The target was a Bet v I/Major latex protein domain-containing protein from Solanaceae.

Target sequence: MGLKGKLVASIEVKCEGHSIHDIVHTNTHHLPNIIPGVLNHFEIHEGETIKVGSVVSWKFNQDGKEMLLKEKIESIDLEKKSTTWKVIGGNMLELYDSFTIITSSEHQWTTVTLMYEKKIENTPEPLTLLGCFHYWTQGY

Starting minibinder sequence: DIPDSTMLVELDYTSKGKPHTLFVRVEIKNDGPEGTATLTIFNENGKQIARVRAPEKLYGKAIAIVVEKIKAVPDPANLPEISEEELLKLLQ

Computed backbone of the complex, before any changes:
């Protein structure tokens, strides 16, 4: 039996073109693969663009351990500038029974919603992954 | 270094079978040799129950520490003040 949790972050985007929607779909040359101290690696498994069905992976450190997050793009709504990312693999699933990410953008704000079910009560809240999205919007 | 920015976080979690909601305002200032994050934590009624500062690279861990202290008290309105010295030791 898992423990449901949710994080909803509204992040101020100071640099035009650096909303999550923009860097993923419009300004993909700004999509960082590495952010020192935050993101060890980000990779799109096939091709250079993210579309429905794309698989991507993230590596980041959480509590001294390198976490691997593998996810599939489940839906993209270009009109609402919203993308749903579904976690399908990686050692991240040793901590969570389920994990879904929804990113959306409106004007100078990006909203990141993390919806998850923790395996046990003391499973950490996924603040490091939230930080990866935060730094993406800041012009790295 | 991350630019000055604001992030507003709603944290929903279950502890001991009960749902809880906290709100966190994260304010990043990059005005010194290392950036700092000011974390202000509110209960679901909007009352401030904690305010701490941490190095900007460690704000996630700092939130986690404060949340664990909130979970450990019967009434978060009675949360003992967390000194910066104590927080910095726990962040190491």
């Amino acid at each position: 039996m898992g423990l449901k949790g949710k994080l909803v972050a509204s992040i101020e985007v100071k640099c035009e073109g650096h909303s999550i929607h923009d860097i993923v779909h419009t300004n993909t040359h700004h999509l960082p693969n590495i952010i020192p101290g935050v993101l060890n690696h980000f990779e799109i498994h096939e091709g250079e663009t993210i579309k429905v069905g794309s698989v991507v992976s993230w590596k980041f450190n959480q509590d001294g351990k390198e976490m691997l997050l593998k996810e599939k793009i489940e839906s993209i709504d270009l009109e609402k500038k919203s993308t749903t990312w579904k976690v399908i693999g990686g050692n991240m699933l040793e901590l969570y029974d389920s994990f879904t990410i929804i990113t959306s953008s409106e004007h100078q704000w990006t909203t990141v919603t993390l919806m998850y079910e923790k395996k046990i009560e003391n499973t950490p809240e996924p603040l490091t992954l939230l930080g990866c999205f935060h730094y993406w919007t800041q012009g790295y | 270094d991350i630019p000055d920015s604001t992030m507003l976080v709603e944290l929903d979690y279950t502890s001991k079978g009960k749902p809880h909601t906290l709100f966190v305002r994260v304010e990043i200032k990059n005005d010194g040799p290392e950036g700092t994050a000011t974390l202000t934590i509110f209960n679901e009624n909007g009352k401030q129950i904690a305010r701490v500062r941490a190095p900007e690279k460690l704000y996630g861990k700092a939130i986690a520490i404060v949340v664990e202290k909130i979970k450990a008290v019967p009434d978060p309105a009675n949360l003992p003040e967390i000194s910066e010295e104590e927080l910095l030791k726990l962040l190491q």

All structures and changes in binding described here were predicted by computation, not measured.

In round 1, following the binder mutations G to I at position 35 and E to T at position 56, predicted binding grew stronger. In a binder loop, I35 rested against target Y140, where glycine had made no lasting contact. In the first helix, T56 gave up glutamate's hydrogen bond to target Y135. The new hydrophobic contact may have outweighed that loss, though neither mutation was tested alone. This variant became the parent, the design on which further mutations were made.

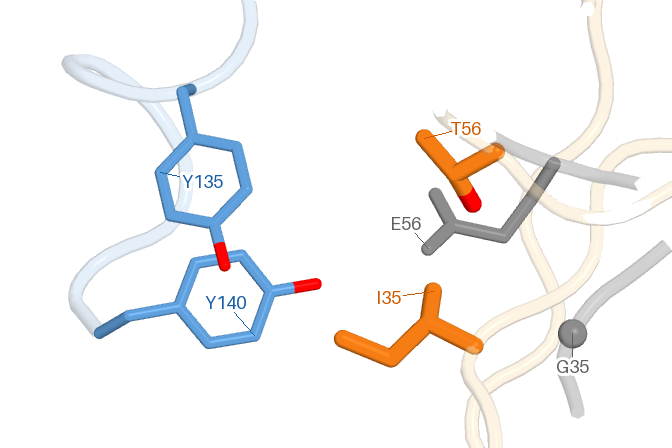
G to I at position 35 and E to T at position 56, with old side chains gray, new ones orange, and target Y135 and Y140 blue. Only one of the repeated predictions is pictured each time, with dashes for its possible hydrogen bonds; only those that persist from model to model count as bonds in the text.

Round 2 checked P to F at position 3, T to E at position 56, V to L at position 67 and L to E at position 90 in silico, and the set looked like an upgrade. F3 traded proline's backbone hydrogen bond to target K14 for packing against K14 and C15. The restored E56 hydrogen-bonded to target Y135 and Y140, whose hydroxyls suit a carboxylate. The longer L67 reached target E125, while position 90 remained out of contact. The credit could not be divided, and all four mutations passed into the new parent.

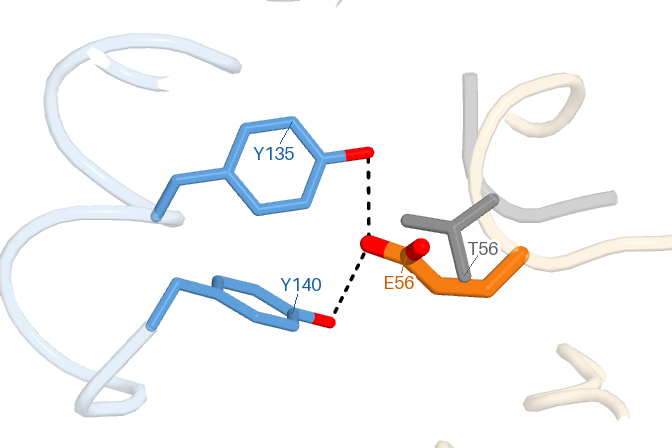
T to E at position 56, with target Y135 and Y140.

In round 3, I to L at position 28 with K to H at position 71 was predicted to be highly detrimental to binding. L28 kept isoleucine's contact with target H134 and added Q138. H71, shorter and mostly uncharged, lost lysine's salt bridge to target E125, which may have mattered more than relief from the like charge of target K118. The parent was kept.

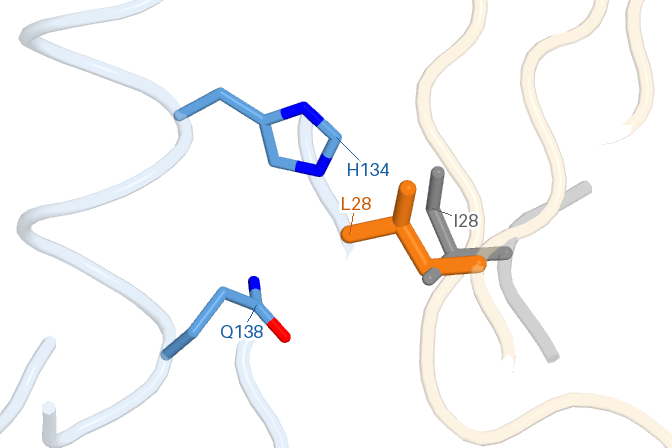
I to L at position 28, with target H134 and Q138.

In round 4, with M to N at position 7 and Y to K at position 13, modelled binding trailed the parent's by a wide margin. Binder M7 had nestled against target A9, I11 and H134, while Y13 had only grazed target E125. The discarded variant could not be placed reliably, but a short, polar asparagine plausibly suited methionine's largely nonpolar site poorly.

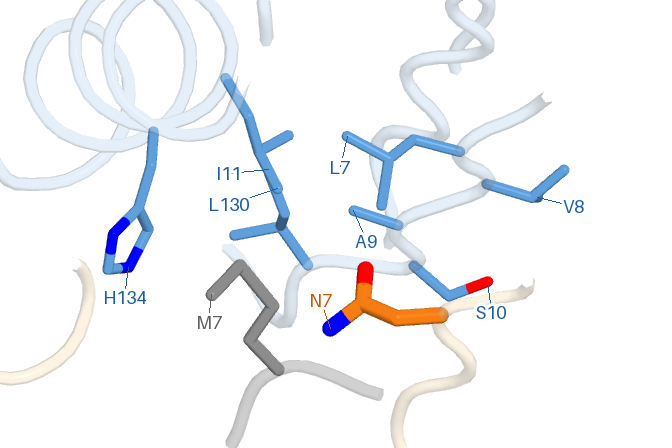
M to N at position 7, overlaid on the parent's pose, with target A9, I11, L130 and H134.

Round 5 brought M to A at position 7, V to M at position 9, K to Y at position 57 and Y to H at position 59, after which predicted binding was much weaker. A7 retained only target I11 among methionine's partners, and M9 moved from target L7 to A9 and L130. Neither Y57 nor H59 held a contact, so Y59's hydrogen bond to target H134 vanished. Uncovering that histidine probably counted against this rejected variant.

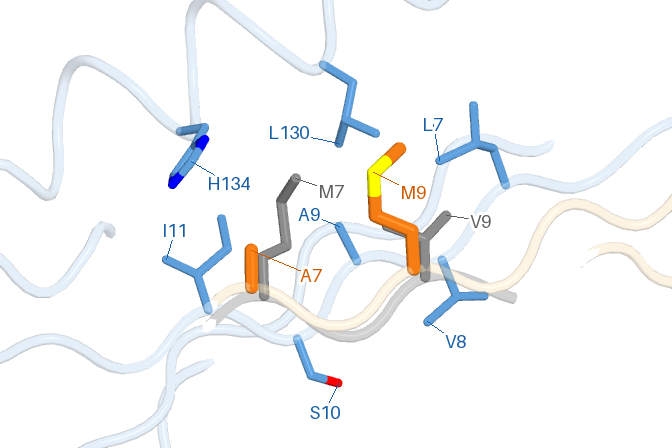
V to M at position 9 and M to A at position 7, with target L7, A9, I11, L130 and H134.

Round 6 modelled L to T at position 8 and Y to Q at position 13, which looked like a large downgrade. T8 preserved the backbone pairing with target S10, and Q13 brushed target K4 instead of E125. Elsewhere, packing was lost between binder D12 and target K6, and between binder I28 and target H134. These changes did not clearly explain so large a drop. The parent stayed.

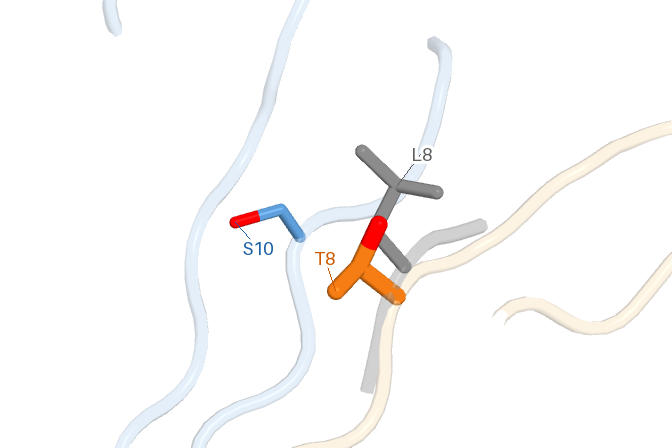
L to T at position 8, with target S10.

In round 7, D to N at position 1, E to Y at position 10, E to G at position 56 and K to M at position 71 were together predicted to harm binding. N1 scarcely met the target, and Y10 added packing to its backbone bond with target V8. However, G56 abandoned target Y135 and Y140, and M71 replaced the salt bridge with packing against target E125 and L127. The added packing apparently did not repay these losses, and the set was dropped.

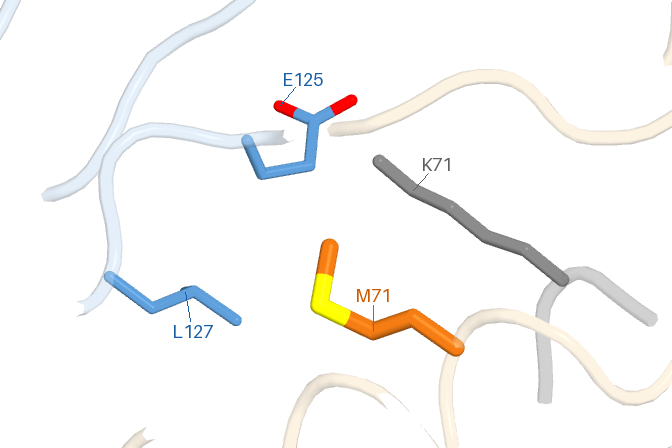
K to M at position 71, with the parent overlaid on the new pose beside target E125 and L127.

In round 8, with V to W at position 9, T to Q at position 14, I to L at position 28 and I to S at position 35, computed binding fell far behind the parent's. W9 spread beyond target L7 to A9, L127 and L130, while Q14 and L28 kept the existing partners. S35 lost target Y140, and binder M7 lost target A9, suggesting that tryptophan crowded its neighbor. None was retained.

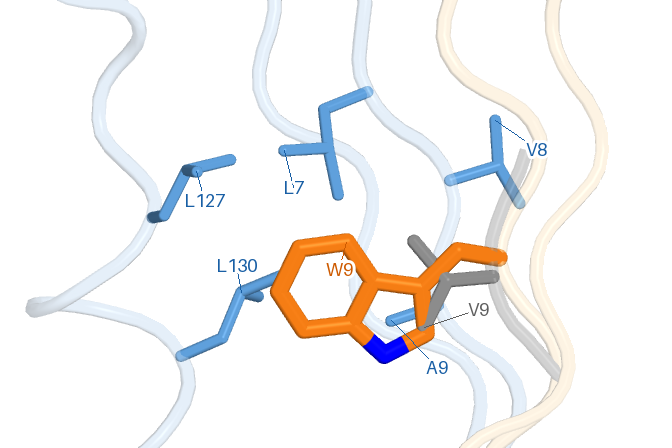
V to W at position 9, with target L7, A9, L127 and L130.

In round 9, following I to V at position 2, D to T at position 4, V to L at position 9 and A to F at position 64, predicted binding weakened. V2 no longer reached target Y140, T4 kept the backbone bond to target K14, and F64 remained peripheral. L9 gained target A9 and L130, but binder Y59 left target H134 for the backbone of L127 and G131. Added bulk may have disturbed the helix's fit, and the parent stood.

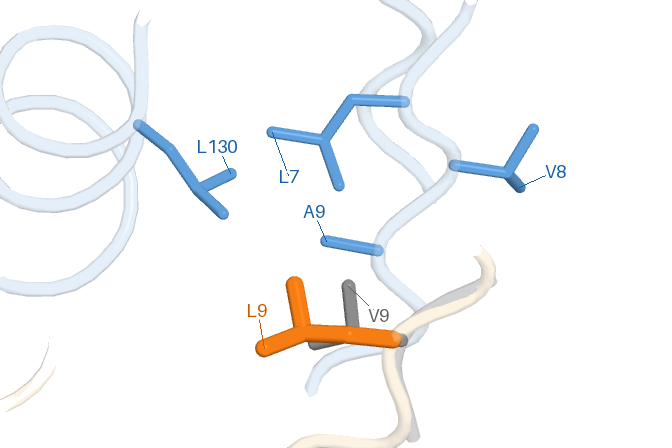
V to L at position 9, with target L7, A9 and L130.

Round 10 checked T to E at position 14 and I to L at position 28 computationally, and the pair looked like a downgrade. E14 added a hydrogen bond to the backbone of target G2, and L28 stayed against target H134. Possibly offsetting the gain, binder T6 and E56 lost hydrogen bonds to target E12 and Y140, respectively. Both mutations were set aside.

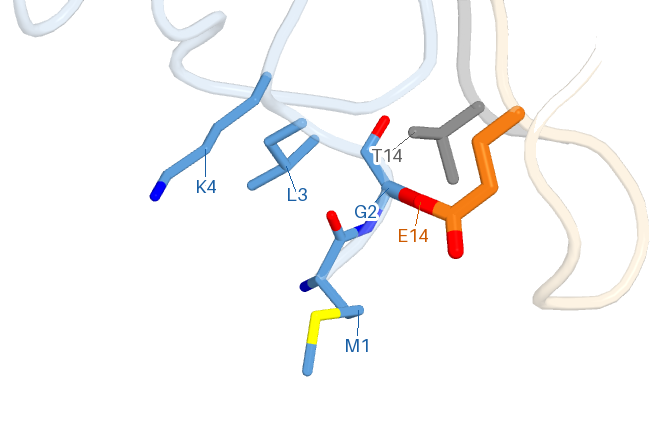
T to E at position 14, with target M1, G2, L3 and K4.

In round 11, D to L at position 4, L to H at position 8, T to D at position 14 and S to T at position 15 were predicted to impair binding severely. L4 and D14 kept the contacts with target K14 and G2, while T15 lost a faint one with target E121. H8 no longer paired with the backbone of target S10, so a loosened strand was a plausible cause. The parent remained.

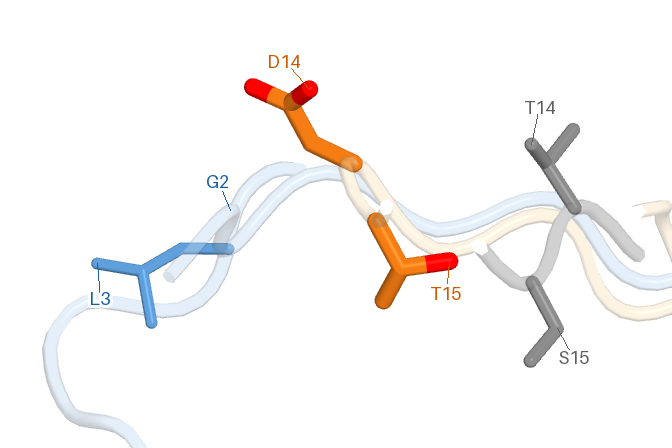
T to D at position 14 and S to T at position 15, with the parent overlaid on the new pose beside target G2 and L3.

In round 12, with D to L at position 1, L to F at position 11, E to D at position 56 and L to F at position 67, modelled binding lagged far behind the parent's. L1 merely skimmed the target, and F67 stayed against target E125. F11 kept target L7 but lost E125, while D56 held target Y135 but not Y140. Aspartate preserved the charge yet perhaps lacked the reach to bridge both tyrosines. The variant was discarded.

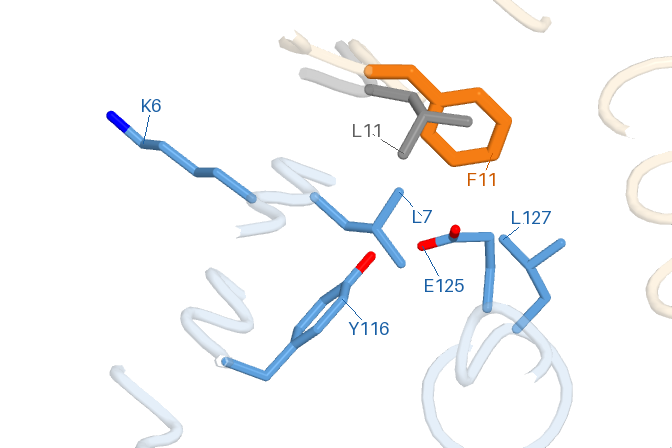
L to F at position 11, with target L7, Y116, E125 and L127.

Round 13 introduced D to S at position 4, M to V at position 7, L to K at position 8 and E to D at position 10, after which expected binding was far weaker. In the parent, positions 4, 8 and 10 had made backbone bonds to target K14, S10 and V8, and M7 had covered target A9, I11 and H134. No dependable pose emerged to show which interactions suffered, and nothing was carried forward.

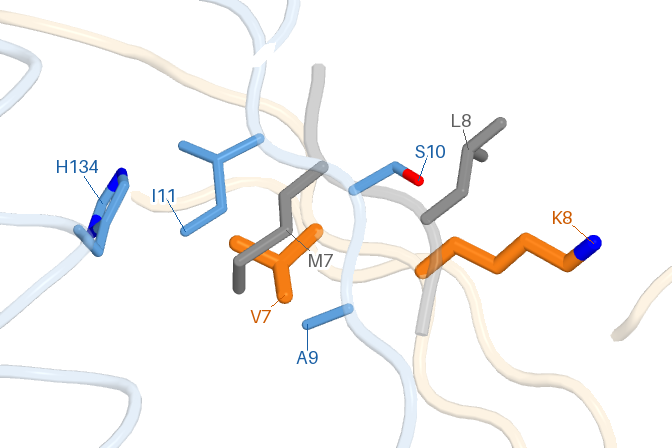
M to V at position 7 and L to K at position 8, with target A9, S10, I11 and H134.

Round 14 modelled F to V at position 3, D to E at position 4, L to R at position 8 and K to S at position 57, and the set looked like a major downgrade. V3 lost phenylalanine's packing against target K14 and C15, and E4 lost the backbone bond to that lysine. R8 still paired with target S10, and S57 shed only glancing contacts. A looser N-terminal loop may have contributed. The parent was retained.

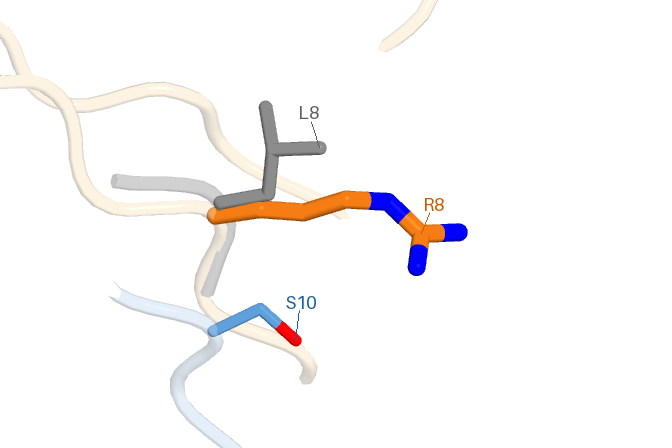
L to R at position 8, with target S10.

In round 15, F to T at position 3, L to F at position 8, R to S at position 51 and I to M at position 70 were predicted to be roughly neutral for binding. T3 surrendered the packing against target K14 and C15, but F8 kept its backbone pairing and lay against target W109. That aromatic contact may have compensated, since positions 51 and 70 had no lasting contacts before or after. The parent was not replaced.

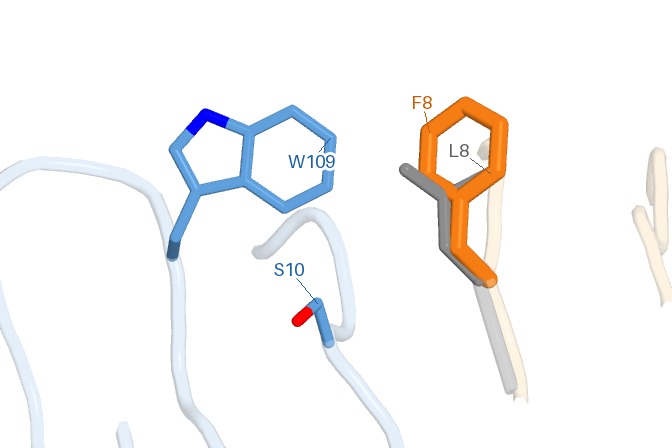
L to F at position 8, with target S10 and W109.

In round 16, with S to R at position 15 and K to R at position 71, computed binding resembled the parent's. R15, like serine, only grazed target E121. R71 reproduced both lysine's salt bridge to target E125 and its proximity to target K118, suggesting that either positive side chain could serve. Neither mutation was adopted.

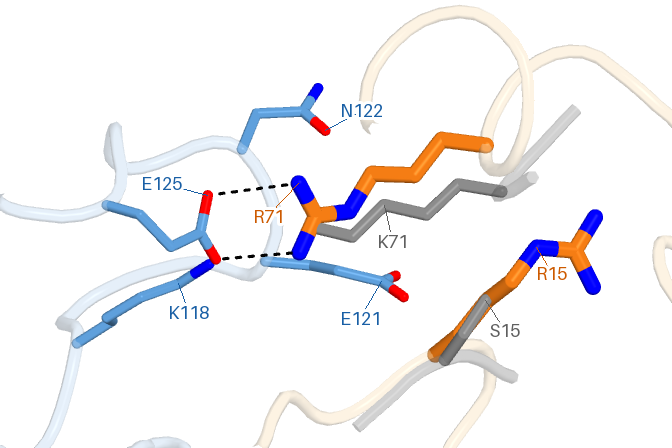
K to R at position 71 and S to R at position 15, with target K118, E121 and E125.

In round 17, following F to T at position 3, L to P at position 8, V to I at position 9 and E to K at position 81, predicted binding was weaker. T3 again lost phenylalanine's packing, I9 added target A9 and L130, and K81 stayed out of contact. P8 kept a backbone bond to target S10, but binder T6 came unpaired from target E12. Proline lacks an amide hydrogen and may have distorted the strand. The set was rejected.

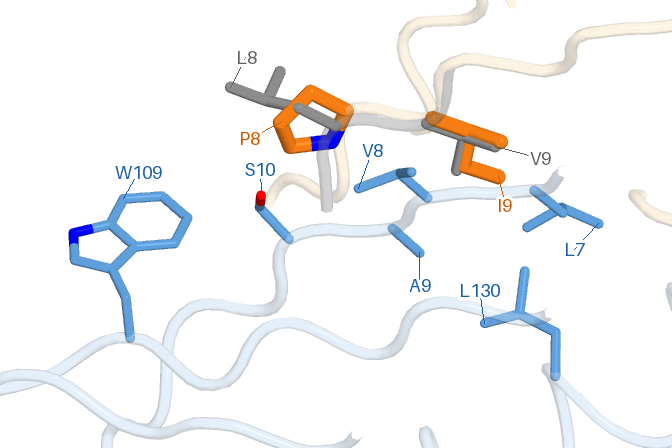
V to I at position 9 and L to P at position 8, with target L7, A9, S10 and L130.

Round 18 checked L to P at position 11, I to V at position 35, E to I at position 56 and L to I at position 67 in silico, and the result looked like a downgrade. The pose shifted, P11 and V35 lost their target contacts, and I56 retained only packing against target Y135. I67 moved from target E125 to L130. Binder D12 also came unpaired from target K6, consistent with proline disrupting the strand. The parent stayed.

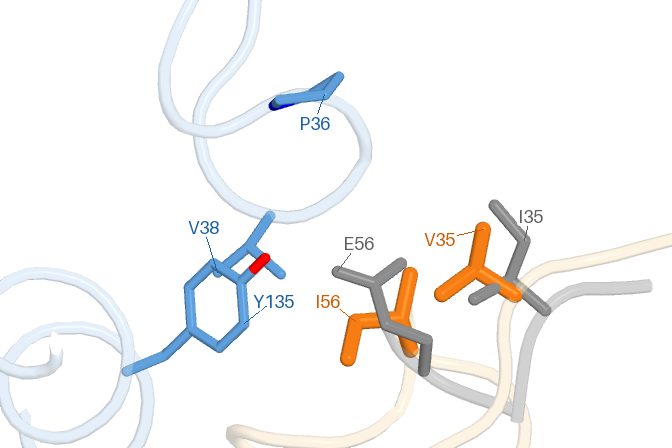
E to I at position 56 and I to V at position 35, with the parent overlaid on the new pose beside target P36, V38 and Y135.

In round 19, V to L at position 9 with I to M at position 63 was predicted to be strongly detrimental to binding. L9 extended from target L7 to A9 and L130 as well, and M63 lay against target L127, as isoleucine had. The contacts did not explain the loss, and neither mutation was kept.

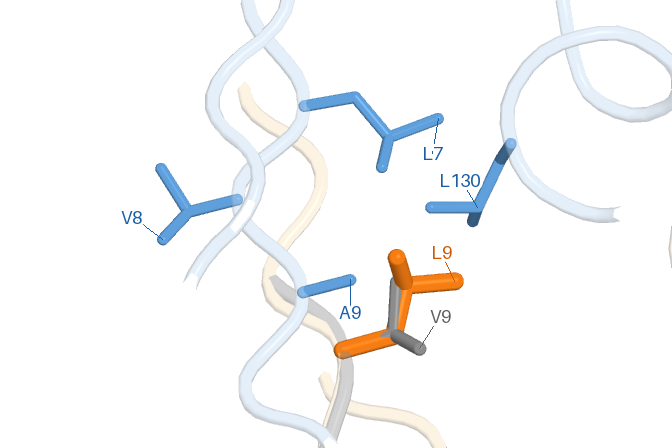
V to L at position 9, with target L7, V8, A9 and L130.

The best design overall came from round 2 and was predicted to bind far better than the start. It carried P to F at position 3, G to I at position 35, V to L at position 67 and L to E at position 90.

Final sequence: DIFDSTMLVELDYTSKGKPHTLFVRVEIKNDGPEITATLTIFNENGKQIARVRAPEKLYGKAIAIVLEKIKAVPDPANLPEISEEELLKELQ

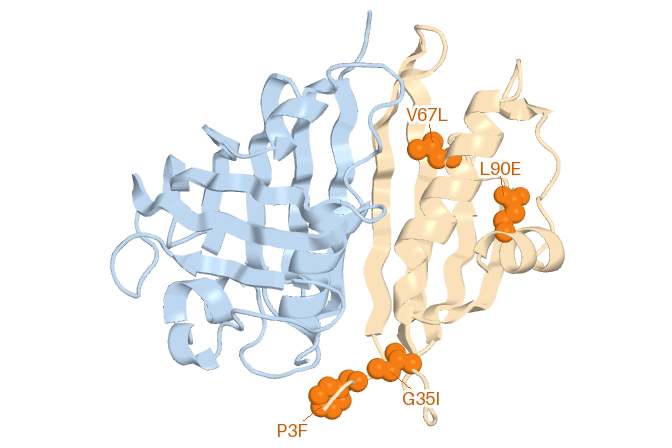
The final complex, with the target pale blue, the binder pale orange, and side chains that differ from the start as orange spheres.

The predictions favored a binder strand pairing through positions 6, 8, 10 and 12 with the backbone of target E12, S10, V8 and K6. Along it, they favored hydrophobic side chains: methionine at 7 against target A9, I11 and H134, leucine or possibly phenylalanine at 8, and valine at 9 and leucine at 11 against target L7. On the binder helix, they favored glutamate at 56 for target Y135 and Y140, tyrosine at 59 for target H134, aliphatic residues at 63 and 67, and lysine or arginine at 71 for target E125. Binder F3 and I35 added loop packing, though one variant lost both contacts without a predicted penalty.

Because mutations always came in groups, the features to avoid were inferences: proline in the pairing strand, polar residues at 8, shorter side chains at 7, leucine at 28 and loss of the positive charge at 71. Every variant enlarging position 9 touched more of the target there yet had weaker predicted binding, so extra contact alone was a poor guide.